# Mutating an antibody Fv against ribosomal protein bL21

The starting design was an antibody Fv modelled against large ribosomal subunit protein bL21 from Chloroflexota. No binder here was made or assayed; all structures and outcomes were computed.

Target: MKKDLYAIIETGGKQYKVSPGDKVEVDFLNVGNGKDVELEKVLFIADSGDQIIGKPVVEKAKVTATCLEESKGEKVIVFKYKNKVRYRRKKGHRQLFSKLEIRDIIKPDGKAMSKPKKAKATAGGNS

Starting design: VH: EVQLVESGGGLVQPGGSLRLSCAASGFTFSDYGMSWVRQAPGKGLEWVANILYKGTTTYYLDSLKGRFTISRDNAKNSLYLQMNSLRAEDTAVYYCARKDSNGYGYLDPWGQGTLVTVSS VL: DIQMTQSPSSLSASVGDRVTITCRASQGNSKRLAWYQQKPGKAPKLLLYAASSLQSGVPSRFSGSGSGTDFTLTISSLQPEDFATYYCQQEYNFRFTFGQGTKVEIK

Backbone model:
Amino acid sequence: MKKDLYAIIETGGKQYKVSPGDKVEVDFLNVGNGKDVELEKVLFIADSGDQIIGKPVVEKAKVTATCLEESKGEKVIVFKYKNKVRYRRKKGHRQLFSKLEIRDIIKPDGKAMSKPKKAKATAGGNS
Amino acid sequence: EVQLVESGGGLVQPGGSLRLSCAASGFTFSDYGMSWVRQAPGKGLEWVANILYKGTTTYYLDSLKGRFTISRDNAKNSLYLQMNSLRAEDTAVYYCARKDSNGYGYLDPWGQGTLVTVSS
Amino acid sequence: DIQMTQSPSSLSASVGDRVTITCRASQGNSKRLAWYQQKPGKAPKLLLYAASSLQSGVPSRFSGSGSGTDFTLTISSLQPEDFATYYCQQEYNFRFTFGQGTKVEIK
């Protein structure tokens, strides 16, 4: 049974349902590949039956992510250019996107909801 | 040339406070996350805190939450660590380090460190 | 937090030896696994990132491998300047964890 852990964020005028570990394509953020990303416009958080509803935003909440890839300007991918057929027609006006890896959903109290589980440390004696 | 220079270390009594600074140069500071890492005398490296490039998202070693605060001033190319309620176990060399900007989670470069000694 | 365990804690070796240090993570991610070298009184220096990618300026005798939870740093032919303490480090959701270190001593 999967935990009901997600947030609704807004960026670029669009809303996205995100959970830690998701890979999500959003409208172009212009942050750069590999860059850390903070999505501060959080509209809603669900956490295992608890809900935090924005009015219209959940204040002090944020979603952190890493930008994996961005399409910038015109050039996109030429590698799979099968070419000469349909791809040319659509080249002019799309695919400005940022692909994000969602890391944490941070609630207003500062708690992150995707920390790794702590392994039990064996005490090694000390002093 | 990329440089990180820590300052603000010194001797402080238990329960006291110190503010460490790290001056950055040779790179666009506001493009990078930053980290504090400490090393007690004769011991290994221990991560203290991270701050993302905008300065609005921070992460801490759980045992230090509430006592230590990482912050940055991108206009001054400076990173800070406010340390409150200091204890003897906080005695260490504190390093400032730059987090990579490519999502690999490594630290390069590191400063030379500043020593904090917490002793009666 | 992720736990990182290095072995051995220390080792002695001669110039020219092949040295292998291992790092085991309680939860691994090779994309975010790095190795550092630290000499006494000095700041750590990045050697490898992404488990196996060599940082610019680091000699090719250093290499890294591994995936899942087990990672290895290898020095193919130990040089006098390689006597130092080595640390592995992993990042998970913007939090870092270091191994406890491995001291490499001469002879």

Numbering runs sequentially along the target, the heavy chain (HC) and the light chain (LC).

The Fv sat across a charge-rich face made largely of strands. The HC met target Gly34 to Glu38, Lys62, Thr64 and Asp104, while the LC gathered around target Arg103 and reached Glu101 and the stretch from Ser114 to Pro116.

## LC F94K

LC Phe94, in CDR-L3, packed against target Asp36, Thr64 and Arg103. Compared with the starting design, F94K produced far looser predicted binding. No reliable pose emerged. Lysine probably could not replace the ring's flat surface, and it brought positive charge near Arg103.

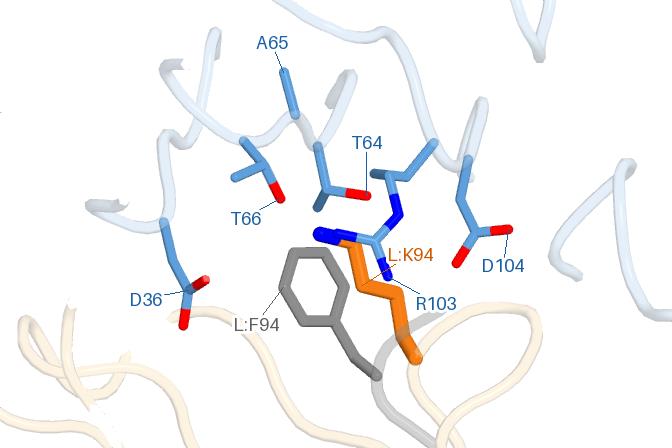
LC F94K overlaid on the earlier pose near target Asp36, Thr64 and Arg103, with the old side chain gray, the new orange and target residues blue. Dashes in these pictures mark polar contacts in a single prediction; the text counts only contacts that most of the models share.

## LC E91K

LC Glu91, also in CDR-L3, formed a salt bridge with target Arg103. Adding E91K was expected to make binding much weaker. The model found no convincing placement, plausibly because attraction had become repulsion.

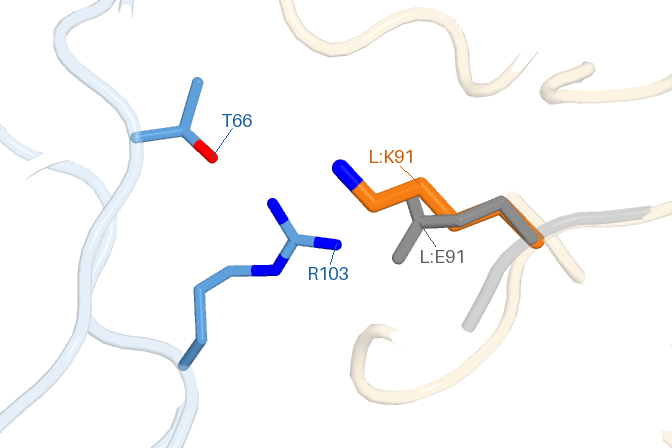
LC E91K overlaid on the earlier pose near target Thr66 and Arg103.

## HC K54S

HC Lys54, in CDR-H2, only grazed target Glu38. With K54S, predicted binding improved greatly, and this variant became the running best. Ser54 hydrogen-bonded to Glu38, and HC Ser101 gained packing against target Lys35. A short hydroxyl side chain apparently reached the carboxylate more readily than a long, flexible cation.

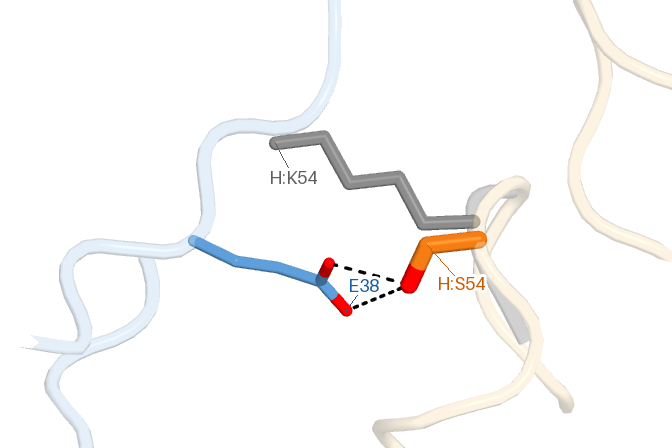
HC K54S beside target Glu38.

## LC E91Y

The next variant exchanged LC Glu91, the partner of target Arg103, for tyrosine. The computed outcome was a steep decline, with no dependable pose. Since a neutral replacement also fared badly, the salt bridge itself probably mattered.

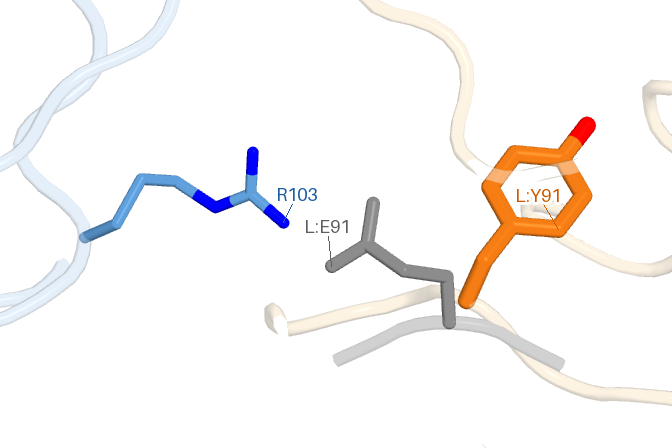
LC E91Y overlaid on the earlier pose near target Arg103.

## LC F94D

In the running best, LC Phe94 lay against target Asp36 and Arg103. F94D produced far looser predicted binding and left the placement uncertain. With both charges now tried, the position seemed to need the ring's bulk or hydrophobicity.

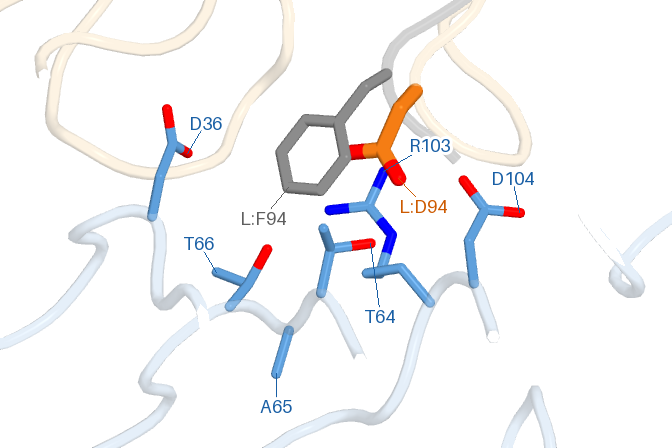
LC F94D overlaid on the earlier pose near target Asp36, Thr64 and Arg103.

## LC R95K

LC Arg95, in CDR-L3, now formed a salt bridge with target Asp104. Adding R95K was expected to make binding much weaker. No trustworthy pose was found although the charge was kept, suggesting that arginine's reach and multiple hydrogen-bond donors counted.

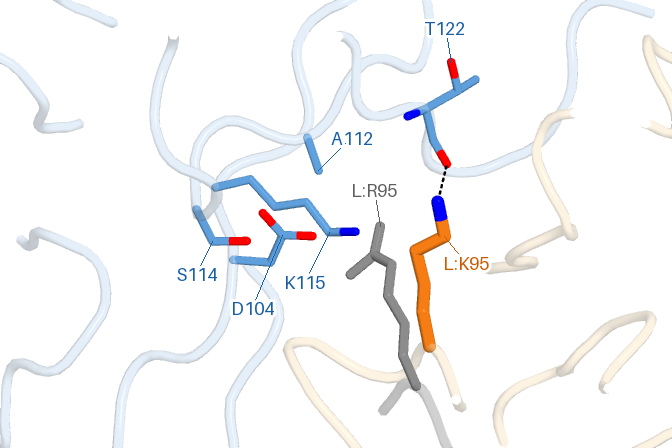
LC R95K near target Asp104, Ser114 and Lys115.

## HC L52V + T57H

In CDR-H2, HC Leu52 packed against target Asp36 and Glu38, and HC Thr57 hydrogen-bonded to target Glu38 and Lys62. With L52V + T57H, predicted binding weakened sharply. The pose was unresolved. Valine may have packed less and histidine may have disrupted the hydrogen bonds, but their effects could not be separated.

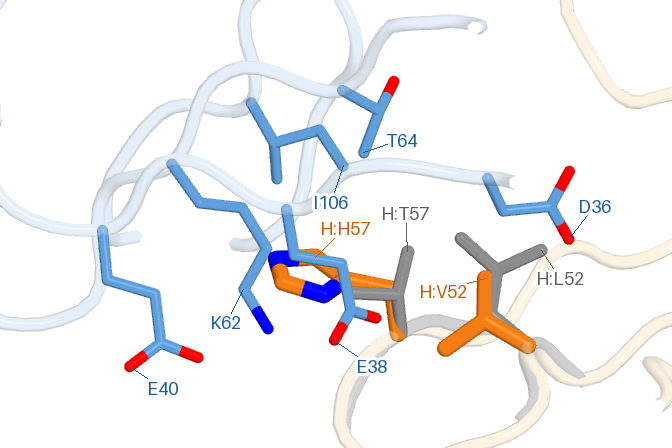
HC L52V + T57H overlaid on the earlier pose near target Asp36, Glu38 and Lys62.

## HC S54R

HC Ser54, hydrogen-bonded to target Glu38, was changed to arginine. The computed outcome was a large decline. Arg54 packed against Glu38 and formed a salt bridge with target Glu40, but the hydrogen bond was gone. As with lysine, a long cation seemed a poor substitute for serine, even beside two acids.

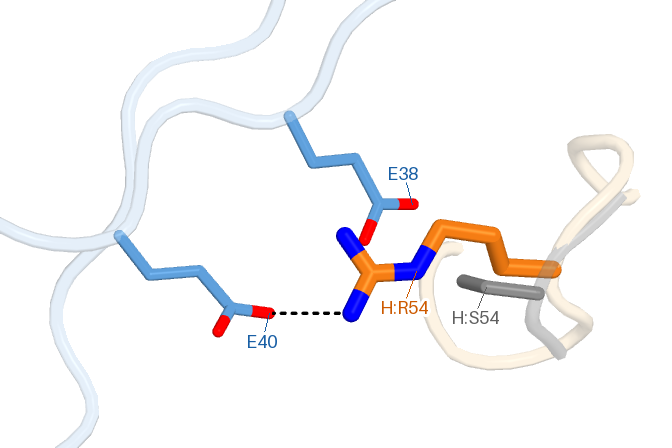
HC S54R beside target Glu38 and Glu40.

## LC R32K + F94Q

LC Arg32, in CDR-L1, paired with target Glu101 but lay near the like-charged target Arg103, while LC Phe94 rested on target Asp36 and Arg103. R32K + F94Q produced far looser predicted binding, without a reliable pose. Losing the ring could have sufficed, given the earlier variants, though neither mutation was tested alone.

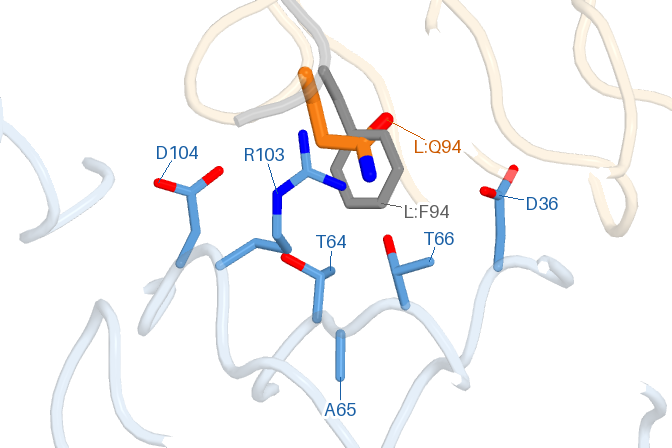
LC F94Q overlaid on the earlier pose near target Asp36, Thr64 and Arg103.

## HC T57K + LC F94T

This pair replaced HC Thr57, bonded to target Glu38 and Lys62, and LC Phe94, packed on target Asp36 and Arg103. Adding it was expected to make binding much weaker. The model settled on no clear placement. Ring loss was again a suspect, as was repulsion between Lys57 and Lys62.

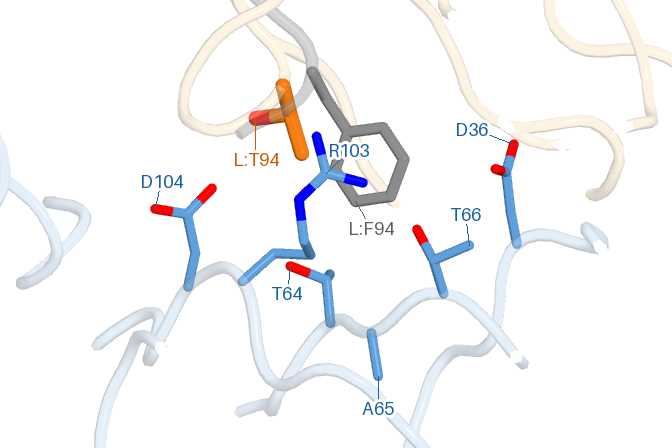
LC F94T overlaid on the earlier pose near target Asp36, Thr64 and Arg103.

## HC Y53G

HC Tyr53, in CDR-H2, packed against target Asp36. With Y53G, predicted binding held about steady, and the running best kept its tyrosine. Gly53 made no lasting target contact, so this ring apparently contributed little.

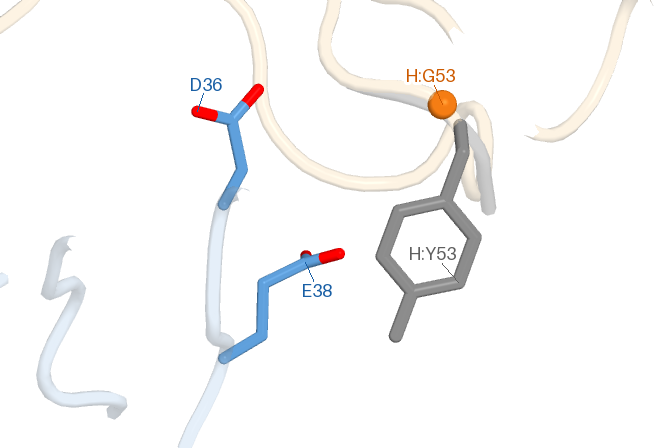
HC Y53G near target Asp36 and Glu38.

## LC R32Y + Y92A

LC Arg32, paired with target Glu101 and close to target Arg103, became tyrosine, while LC Tyr92, which only brushed Arg103, became alanine. The computed outcome was an improvement, and both mutations were carried forward. Tyr32 hydrogen-bonded to Glu101, Ala92 had no persistent contact, and LC Asn93 lost its hydrogen bond and packing with Arg103. Relieving repulsion while still engaging Glu101 may have helped, but neither mutation could be credited alone.

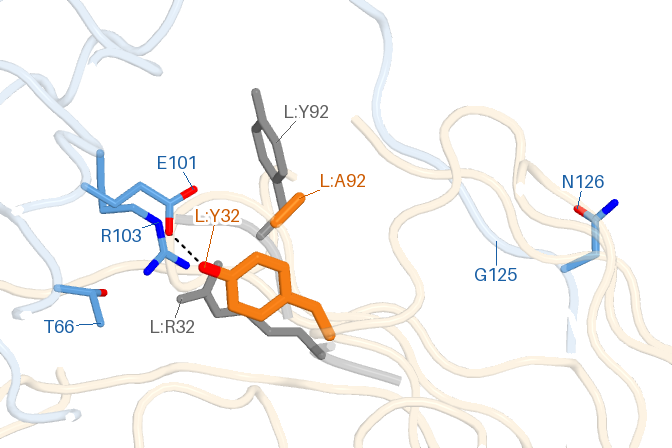
LC R32Y + Y92A near target Glu101 and Arg103.

## HC Y59H

HC Tyr59, in CDR-H2, hydrogen-bonded to target Thr64 and Asp104 and packed against the latter. Compared with the running best, Y59H produced far looser predicted binding. His59 scarcely reached Asp104, and HC Ser101 lost a hydrogen bond to target Lys35. Histidine was probably too short to stand in for tyrosine.

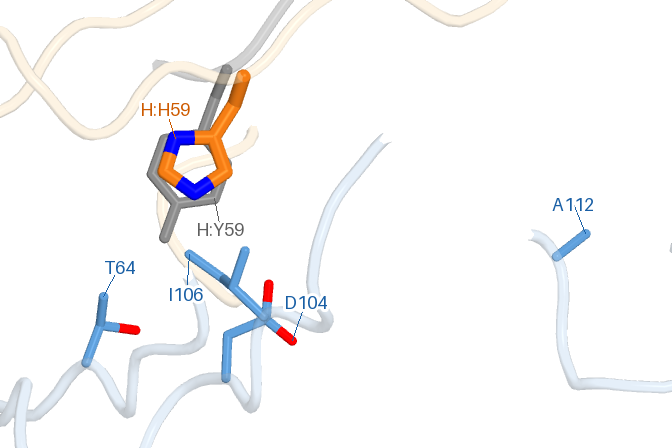
HC Y59H near target Thr64 and Asp104.

## HC L52F

HC Leu52 at this point packed against target Glu38. Adding L52F was expected to make binding tighter, and it joined the running best. Phe52 covered target Asp36, Glu38 and Thr64, and HC Thr57 gained packing on Glu38. The broader side chain seemingly outweighed two lost hydrogen bonds, from HC Thr56 to target Lys62 and from HC Ser101 to target Lys35.

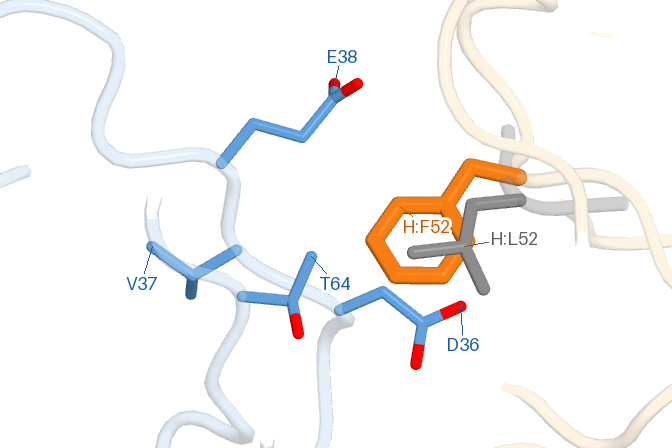
HC L52F beside target Asp36, Glu38 and Thr64.

## HC F52N + Y53V

HC Phe52 spanned target Asp36, Glu38 and Thr64, and HC Tyr53 leaned on Asp36. With F52N + Y53V, predicted binding weakened sharply, and no credible pose remained. Because position 53 had tolerated glycine, losing Phe52 was the likelier cause, although valine could have had its own cost.

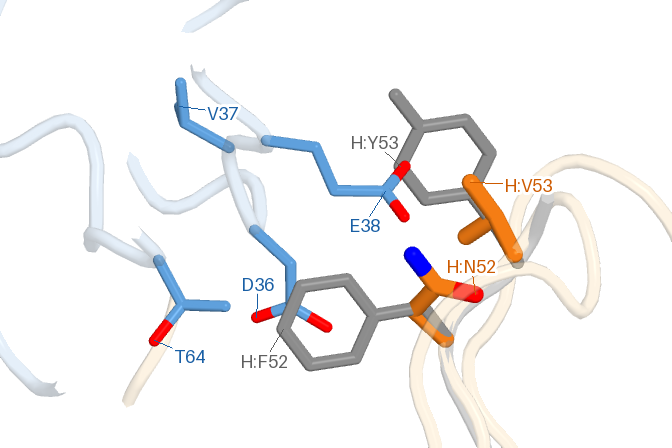
HC F52N + Y53V overlaid on the earlier pose near target Asp36, Glu38 and Thr64.

## What the target wants from a binder

The best design carried HC L52F + K54S and LC R32Y + Y92A. It was predicted to bind far better than the start, with a confidently modelled interface.

Final design: VH: EVQLVESGGGLVQPGGSLRLSCAASGFTFSDYGMSWVRQAPGKGLEWVANIFYSGTTTYYLDSLKGRFTISRDNAKNSLYLQMNSLRAEDTAVYYCARKDSNGYGYLDPWGQGTLVTVSS VL: DIQMTQSPSSLSASVGDRVTITCRASQGNSKYLAWYQQKPGKAPKLLLYAASSLQSGVPSRFSGSGSGTDFTLTISSLQPEDFATYYCQQEANFRFTFGQGTKVEIK

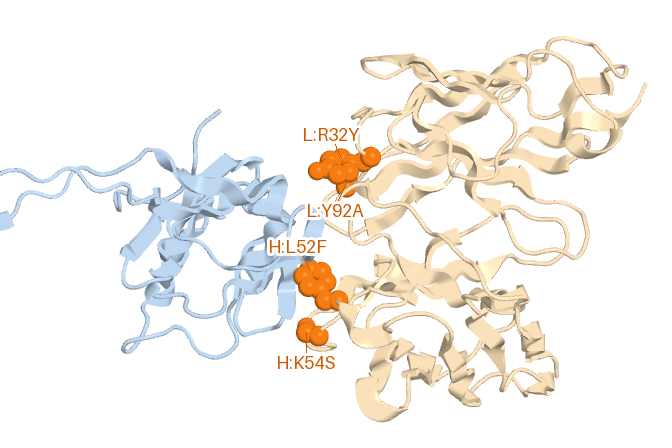
The final complex, with the target pale blue, the binder pale orange and side chains that differ from the start as orange spheres.

Although this face was rich in charge, the predictions favored aromatic packing: phenylalanines at HC 52 and LC 94, both against target Asp36 and Thr64. Around target Glu38 they favored small hydroxyl side chains, with Ser54 joining Thr56 and Thr57 of the HC, though the threonines were never tested individually.

Target Arg103 was best served by LC Glu91, and target Asp104 by LC Arg95 and HC Tyr59. Neutral LC Tyr32, introduced together with Ala92, ended up hydrogen-bonded to both target Glu101 and Arg103. HC Tyr53 appeared dispensable, while the salt bridge from HC Lys99 to target Asp36 went untested.

The predictions argued against long cations at HC 54, polar or charged replacements for LC Phe94, and removing the acid at LC 91. They also disfavored the seemingly conservative LC R95K and HC Y59H, where reach and geometry appeared to matter as well as chemical type.